Minibinder variants against an SRPBCC family protein

The target is an SRPBCC family protein from Alphaproteobacteria.

Target sequence: MTAVLHSTTVRRIIKADPETVFEAFSKAEALQKWFSPHPEITLEVLEFQFWEGGTYRFRYSMRDGSTPVLGGRFERIKPHQKLAFTWTWEAPDPHADIPTIVSIEFLAREGTTEIVLTHAQIPSEAIADRHAAGWEATFDHLETALFPKSQRTGSNEDA

Starting binder sequence: SAVRRAVERAFDEYEAEFGRPLFLFFMLAYANAYAGERDGPGETEEERRRRYRAVREEFLEAYRDLLEERR

In silico complex, binder last:
Amino acid sequence: MTAVLHSTTVRRIIKADPETVFEAFSKAEALQKWFSPHPEITLEVLEFQFWEGGTYRFRYSMRDGSTPVLGGRFERIKPHQKLAFTWTWEAPDPHADIPTIVSIEFLAREGTTEIVLTHAQIPSEAIADRHAAGWEATFDHLETALFPKSQRTGSNEDA
Amino acid sequence: SAVRRAVERAFDEYEAEFGRPLFLFFMLAYANAYAGERDGPGETEEERRRRYRAVREEFLEAYRDLLEERR
């Protein structure tokens, strides 16, 4: 019996215009500052060809000493509006070689941008839940690292 | 602690099934489930995100302790 493919959608409102928010996804230097689920997890950009058909590879450094690598290919780049790219973990990850796809829309609002991220073609609900949790944490990181105004007050300190 | 016991269960289940790569992502899903048991209708989105973030920090702290103990 063929398993049903799953998807998850994560949304975040950022107090910046779509051009500024899109830039955070389009530059290796920016991604290295925020594109992990926690500041203690560092990201090294191994490859970043930001055009349609280009490839990317990111190495994470985890507290347990593991260094998983994420890679994929940009399927769609519509500046300031939409990104779509494949998402595949490299071996020896237990989810390795399972190609999934991420689609991101940057929806303009009055003075803000709503990020709508859909991660699809996921082989199980458990894996979808893990990625959804990771995206929520990663968007928290995006806010604290690049958009502290979106959090209203001291993103690293409670008022 | 309840959080420490939750992290230990997640680690043992993950290690038994998959080994250790990407356990942190697995643990984040556990932390979200743990925090979600306390979702309430009077909580704003920003309050919920702050509480979830605090729970994730608590889980990370327990995980650091677990790694040190199991060296």

Nothing here is measured in a lab: the structures and the effect of each mutation are computed predictions.

Trial 1 makes Arg64Tyr in helix 3 of the binder. What it does, basically, is boost predicted binding. The starting design has no reliable placement on the target, whereas the variant docks with Tyr64 against target Arg63. A ring probably suits that neighbor better than a second positive charge. This variant becomes the parent, the best design so far and the basis for comparison.

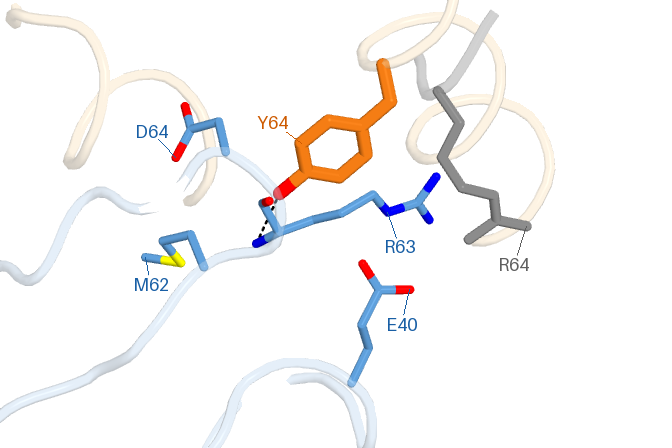
Arg64Tyr, with the old side chain in gray, the new one in orange and target residues, including Arg63 and Asp64, in blue. Here and below, any dashes link polar atoms that lie close in one sampled model; a bond that most other predictions lack is treated as absent in the text.

Trial 2, Tyr64Glu at the same position, is predicted to be strongly unfavorable. The packing on target Arg63 goes, along with any dependable binding mode. Glutamate could in principle pair with arginine, so the ring seems to matter more than charge complementarity.

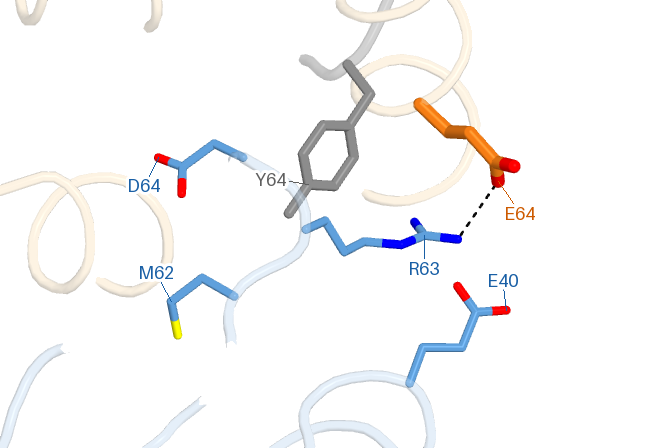
Tyr64Glu near target Glu40, Arg63 and Asp64.

Trial 3 examines Arg56Trp in helix 3, and the result is a large loss in predicted binding. In the parent, Arg56 lies against target Ala137 and forms a salt bridge with target Asp140. Tryptophan is bulky and uncharged, which may be why the variant finds no settled position.

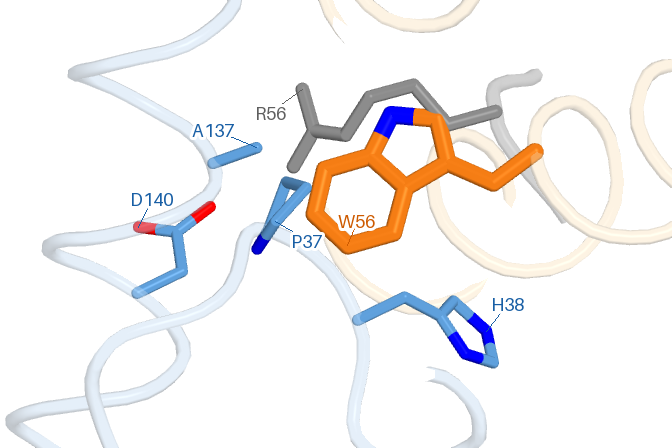
Arg56Trp beside target Ala137 and Asp140.

In trial 4, what Ala29Pro in helix 2 does is sharply reduce predicted binding. Ala29 rests on target Arg130, while the proline variant cannot be placed with confidence. Proline lacks the backbone amide hydrogen that a helix needs and probably distorts this one.

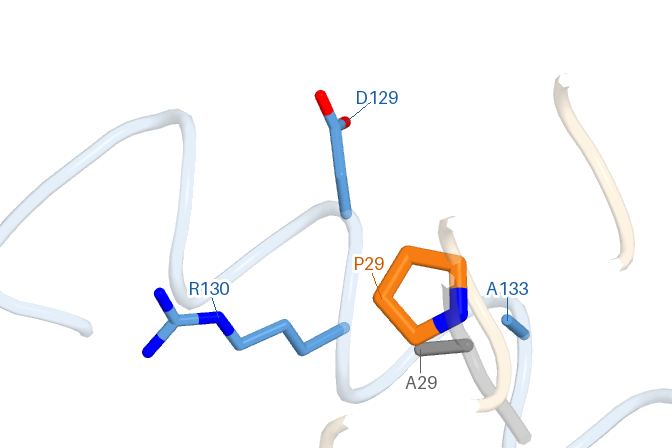
Ala29Pro with target Asp129, Arg130 and Ala133.

Trial 5 pairs Phe18Tyr in helix 1 with Phe25Val in helix 2, and the prediction is unfavorable. In the parent, Phe18 touches target Arg130, and Phe25 sits among target Pro37, Met62 and Trp89. The variant's docking is uncertain. Valine may be too small for that hydrophobic patch, but this trial cannot separate the two mutations.

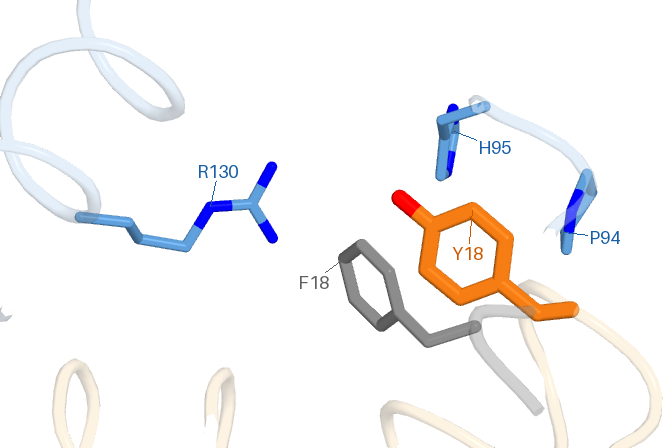
Phe18Tyr, laid onto the parent's pose, near target Pro94, His95 and Arg130.

Trial 6 tests Ala29Leu, and predicted binding falls far below the parent's. The alanine's contact with target Arg130 gives way to an ill-defined complex. Leucine is comfortable in helices, so the likely problem here is lack of room.

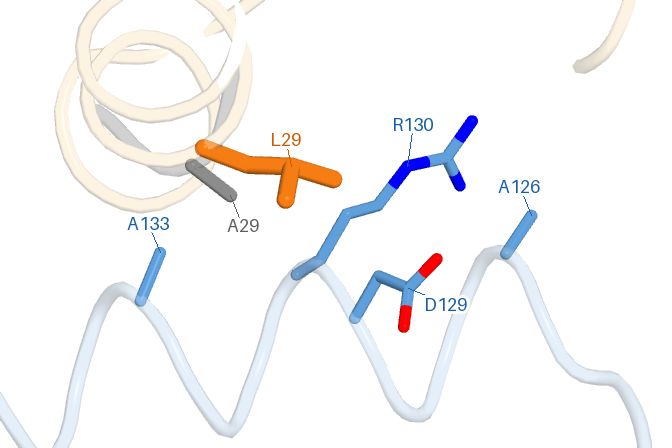
Ala29Leu among target Ala126, Asp129, Arg130 and Ala133.

Trial 7 combines Phe25Val and Phe26Arg in helix 2, which greatly reduces modelled binding. In the parent, Phe25 covers the hydrophobic patch and Phe26 leans on target Arg130; the variant has no reliable fit. A poorly filled patch, repulsion between arginines, or both could be responsible.

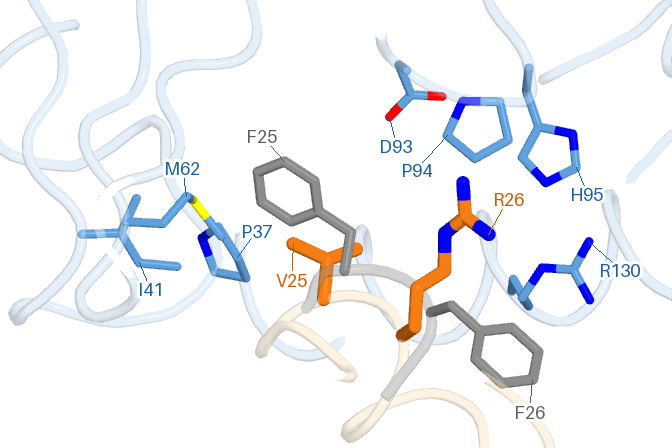
Phe25Val and Phe26Arg with target Pro37, Met62, His95 and Arg130.

Trial 8, Arg49Gln with Arg53Ala in helix 3, is computed to be very unfavorable. Arg49 lies against target Arg12 despite their like charges, and Arg53 forms a salt bridge with target Asp140. With both replaced, no clear binding mode remains. Losing the bridge may outweigh any relief of repulsion, though neither mutation is tested alone.

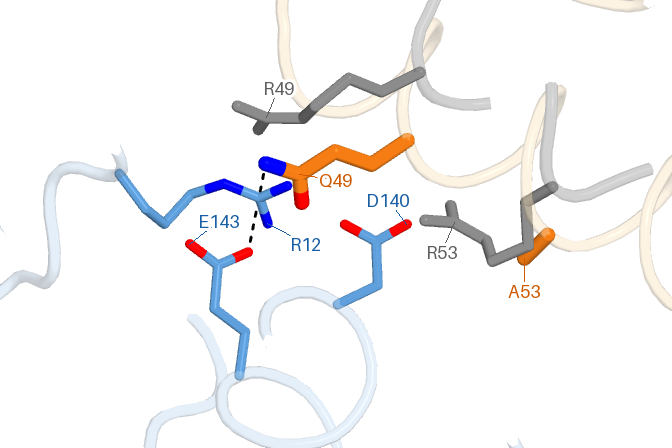
Arg49Gln and Arg53Ala near target Arg12, Asp140 and Glu143.

Trial 9 examines Phe25Gly, and the result is a predicted loss relative to the parent. Glycine leaves no side chain to meet target Pro37, Met62 and Trp89, and the placement becomes uncertain. This suggests that the ring serves as an anchor.

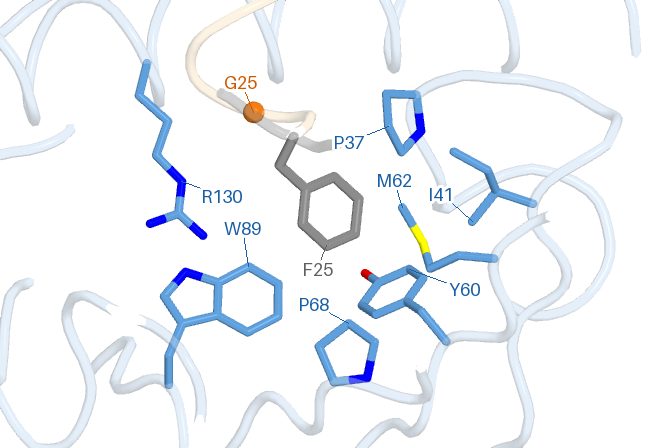
Phe25Gly facing target Pro37, Met62 and Trp89.

In trial 10, what Phe23Asn does is greatly boost predicted binding. Phe23, in the loop before helix 2, has no consistent target contact, and Asn23 only grazes target Asp93 and Pro94. The binder shifts, however: Phe25 reaches target Pro68, and Phe26 reaches target Pro94 and His95. Meanwhile Leu22 leaves target Trp89, and Glu61 loses its salt bridge with target Arg63. The benefit probably comes from this reseating more than from the asparagine's own contacts. Asn23 is carried forward.

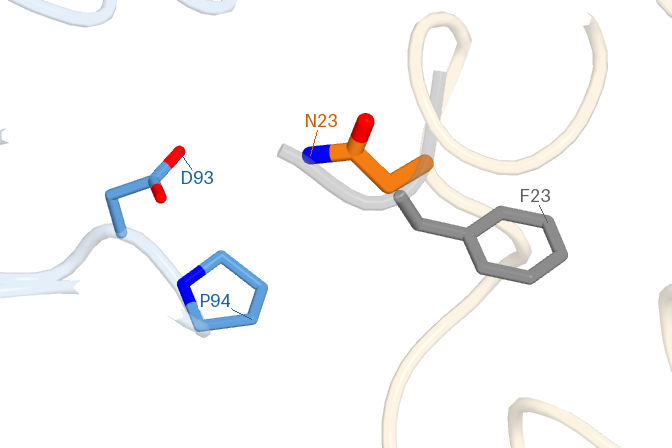
Phe23Asn beside target Asp93 and Pro94.

Trial 11, Leu67Phe in helix 3, is strongly unfavorable in the prediction. Either side chain rests on target Asp64, but Arg53 stops packing against target Asp140. The larger ring may nudge the helix, although the contacts hardly explain so large a drop.

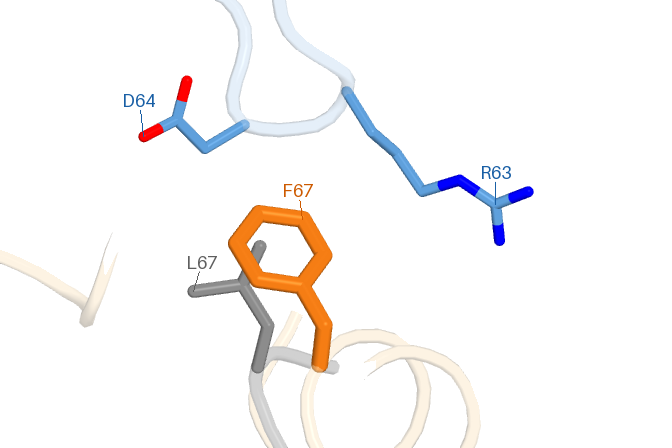
Leu67Phe next to target Arg63 and Asp64.

Trial 12 tests Arg49Tyr, and the result is a large loss in modelled binding. Arg49 sits against target Arg12 in the parent, and the tyrosine variant has no trustworthy placement. Removing an apparent charge clash does not necessarily help.

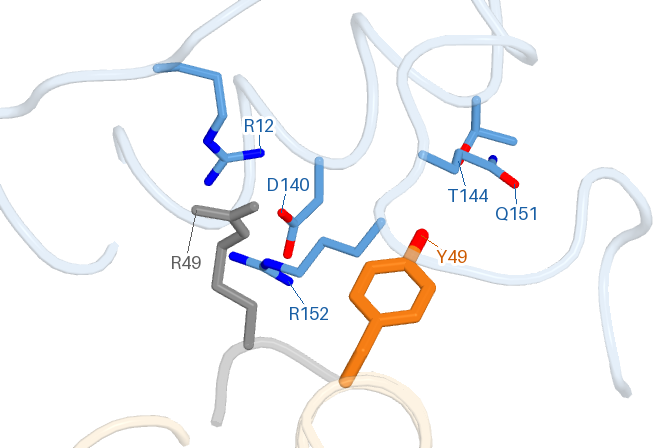
Arg49Tyr with target Arg12, Asp140 and Thr144.

In trial 13, Phe25Ile sharply reduces predicted binding. Phenylalanine touches target Pro37, Tyr60, Met62, Pro68 and Trp89, while isoleucine keeps only Trp89. Hydrophobicity alone seems insufficient, as a short branched chain cannot span the patch as a ring does.

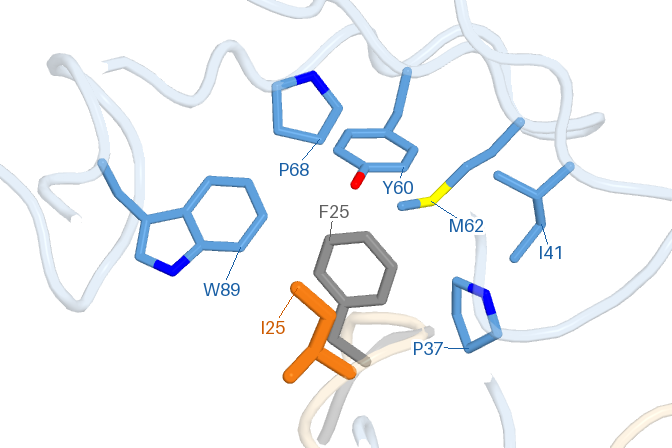
Phe25Ile among target Pro37, Tyr60, Met62, Pro68 and Trp89.

Trial 14, Phe26Asp, is predicted to be favorable. Phe26 lies against target Pro94, His95 and Arg130. Asp26 still touches Arg130, and adds a salt bridge to it and a hydrogen bond to His95, so a carboxylate appears to match this polar spot better. Nearby, Phe18 moves from target Pro94 to His95, Arg20 hydrogen bonds to the backbone of target Pro92, and target Arg130 gains contact with binder Phe25 while losing Ala29. Asp26 joins the parent.

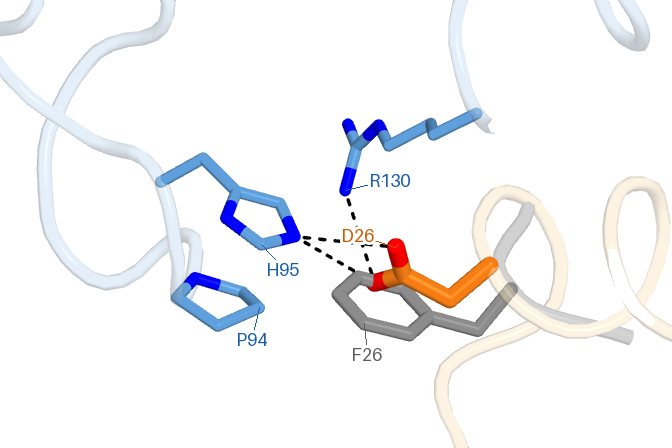
Phe26Asp beside target Pro94, His95 and Arg130.

Trial 15 examines Arg49Phe, and the result is a predicted loss. The ring keeps the contact with target Arg12 but cannot form the salt bridge that Arg49 makes with target Glu143 in this parent. That acidic neighbor may help explain why arginine outperforms both aromatic replacements.

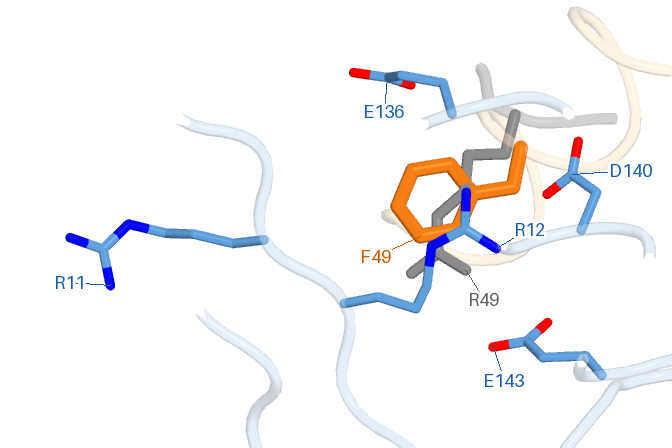
Arg49Phe near target Arg12, Asp140 and Glu143.

In trial 16, what Leu60Asp in helix 3 does is greatly reduce computed binding. Leu60 packs against target His38, which aspartate scarcely reaches. Glu57 also loses its hydrogen bond to that histidine, although Ala29 regains target Arg130. The leucine probably supplies a nonpolar surface that keeps this region seated.

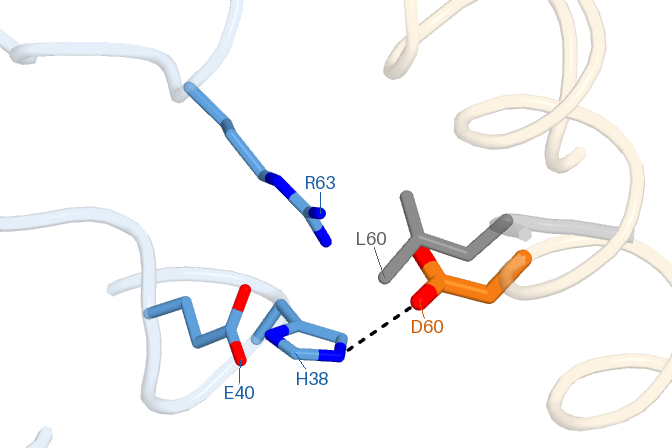
Leu60Asp with target His38, Glu40 and Arg63.

Trial 17, Phe25Trp, has essentially no predicted effect. Tryptophan keeps target Pro37, Tyr60, Met62 and Trp89 but gives up Pro68 and Arg130, the latter now touched by binder Ala29. The patch seems to accept a larger ring without rewarding it, and the parent keeps Phe25.

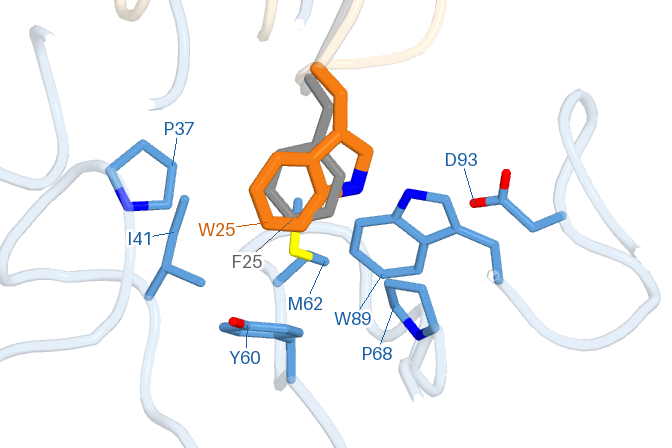
Phe25Trp among target Pro37, Tyr60, Met62 and Trp89.

Trial 18 tests Phe18Tyr together with Leu24Phe in helix 2, and the result is a predicted gain over the parent. Both positions keep their target partners: His95 for residue 18, and Ile41 and Met62 for residue 24. Binder Tyr14 and Asn23 now pack against target Pro94, and Asn23 hydrogen bonds to target Arg130, while Phe25 loses target Tyr60. The gain may reflect a closer fit around these residues, but neither mutation can be credited alone. Both are kept.

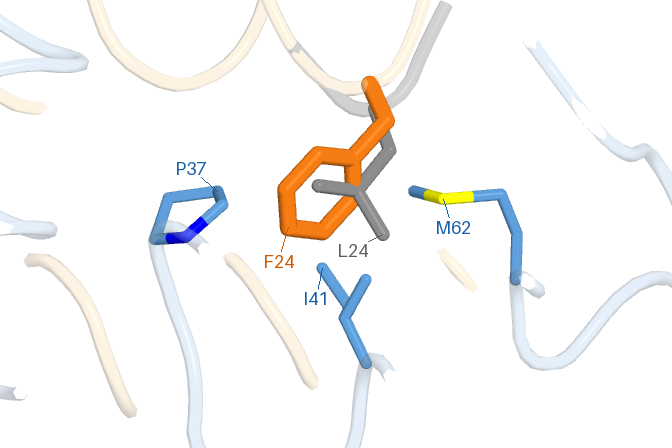
Leu24Phe beside target Pro37, Ile41 and Met62.

In trial 19, what Tyr18Asn and Arg56Lys do together is reduce predicted binding. Asn18 loses the ring's contact with target His95, and Lys56 only brushes target Ala137 and Asp140, without arginine's salt bridge. Tyr14 and Asn23 come away from target Pro94, and Arg20 loses its bond to target Pro92. Both new side chains are shorter, and either could account for the decline.

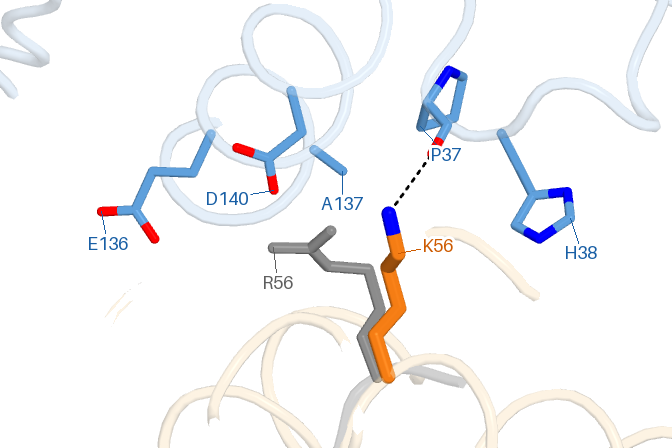
Arg56Lys near target Glu136, Ala137 and Asp140.

The best design overall is that of trial 18. It carries Phe18Tyr, Phe23Asn, Leu24Phe, Phe26Asp and Arg64Tyr, has a confidently modelled interface, and is predicted to bind far better than the start.

Final binder sequence: SAVRRAVERAFDEYEAEYGRPLNFFDMLAYANAYAGERDGPGETEEERRRRYRAVREEFLEAYYDLLEERR

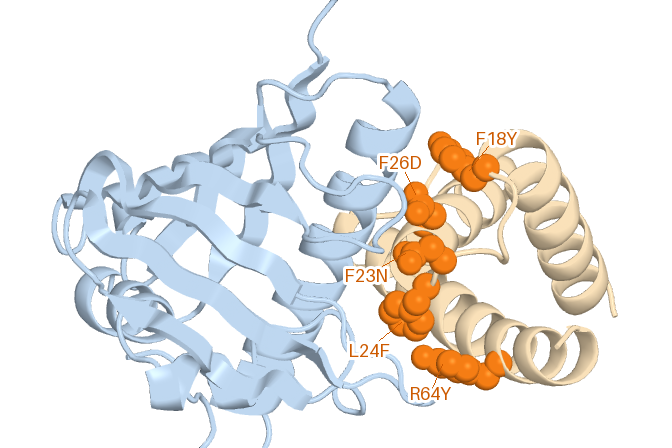
The whole final complex, with the target in pale blue, the binder in pale orange and side chains that differ from the start as orange spheres.

The predictions favor a binder with an aromatic ring at position 25, phenylalanine or tryptophan, over target Pro37, Met62 and Trp89, with Phe24 alongside on target Ile41 and Met62. Next to that patch they favor aspartate at 26 for target His95 and Arg130, asparagine over phenylalanine at loop position 23, and a small alanine at 29. Binder Tyr14, Tyr18 and Arg20 line the target loop from Pro92 to His95.

Along helix 3, the preferred design has arginines at 53 and 56 for target Asp140, leucine at 60 for target His38, tyrosine at 64 for target Arg63 and leucine at 67 for target Asp64. It also keeps Arg49, despite the like charge of target Arg12. The predictions argue against small or branched residues at 25, proline or leucine at 29, aromatic rings at 49, 56 or 67, and acidic side chains at 60 or 64.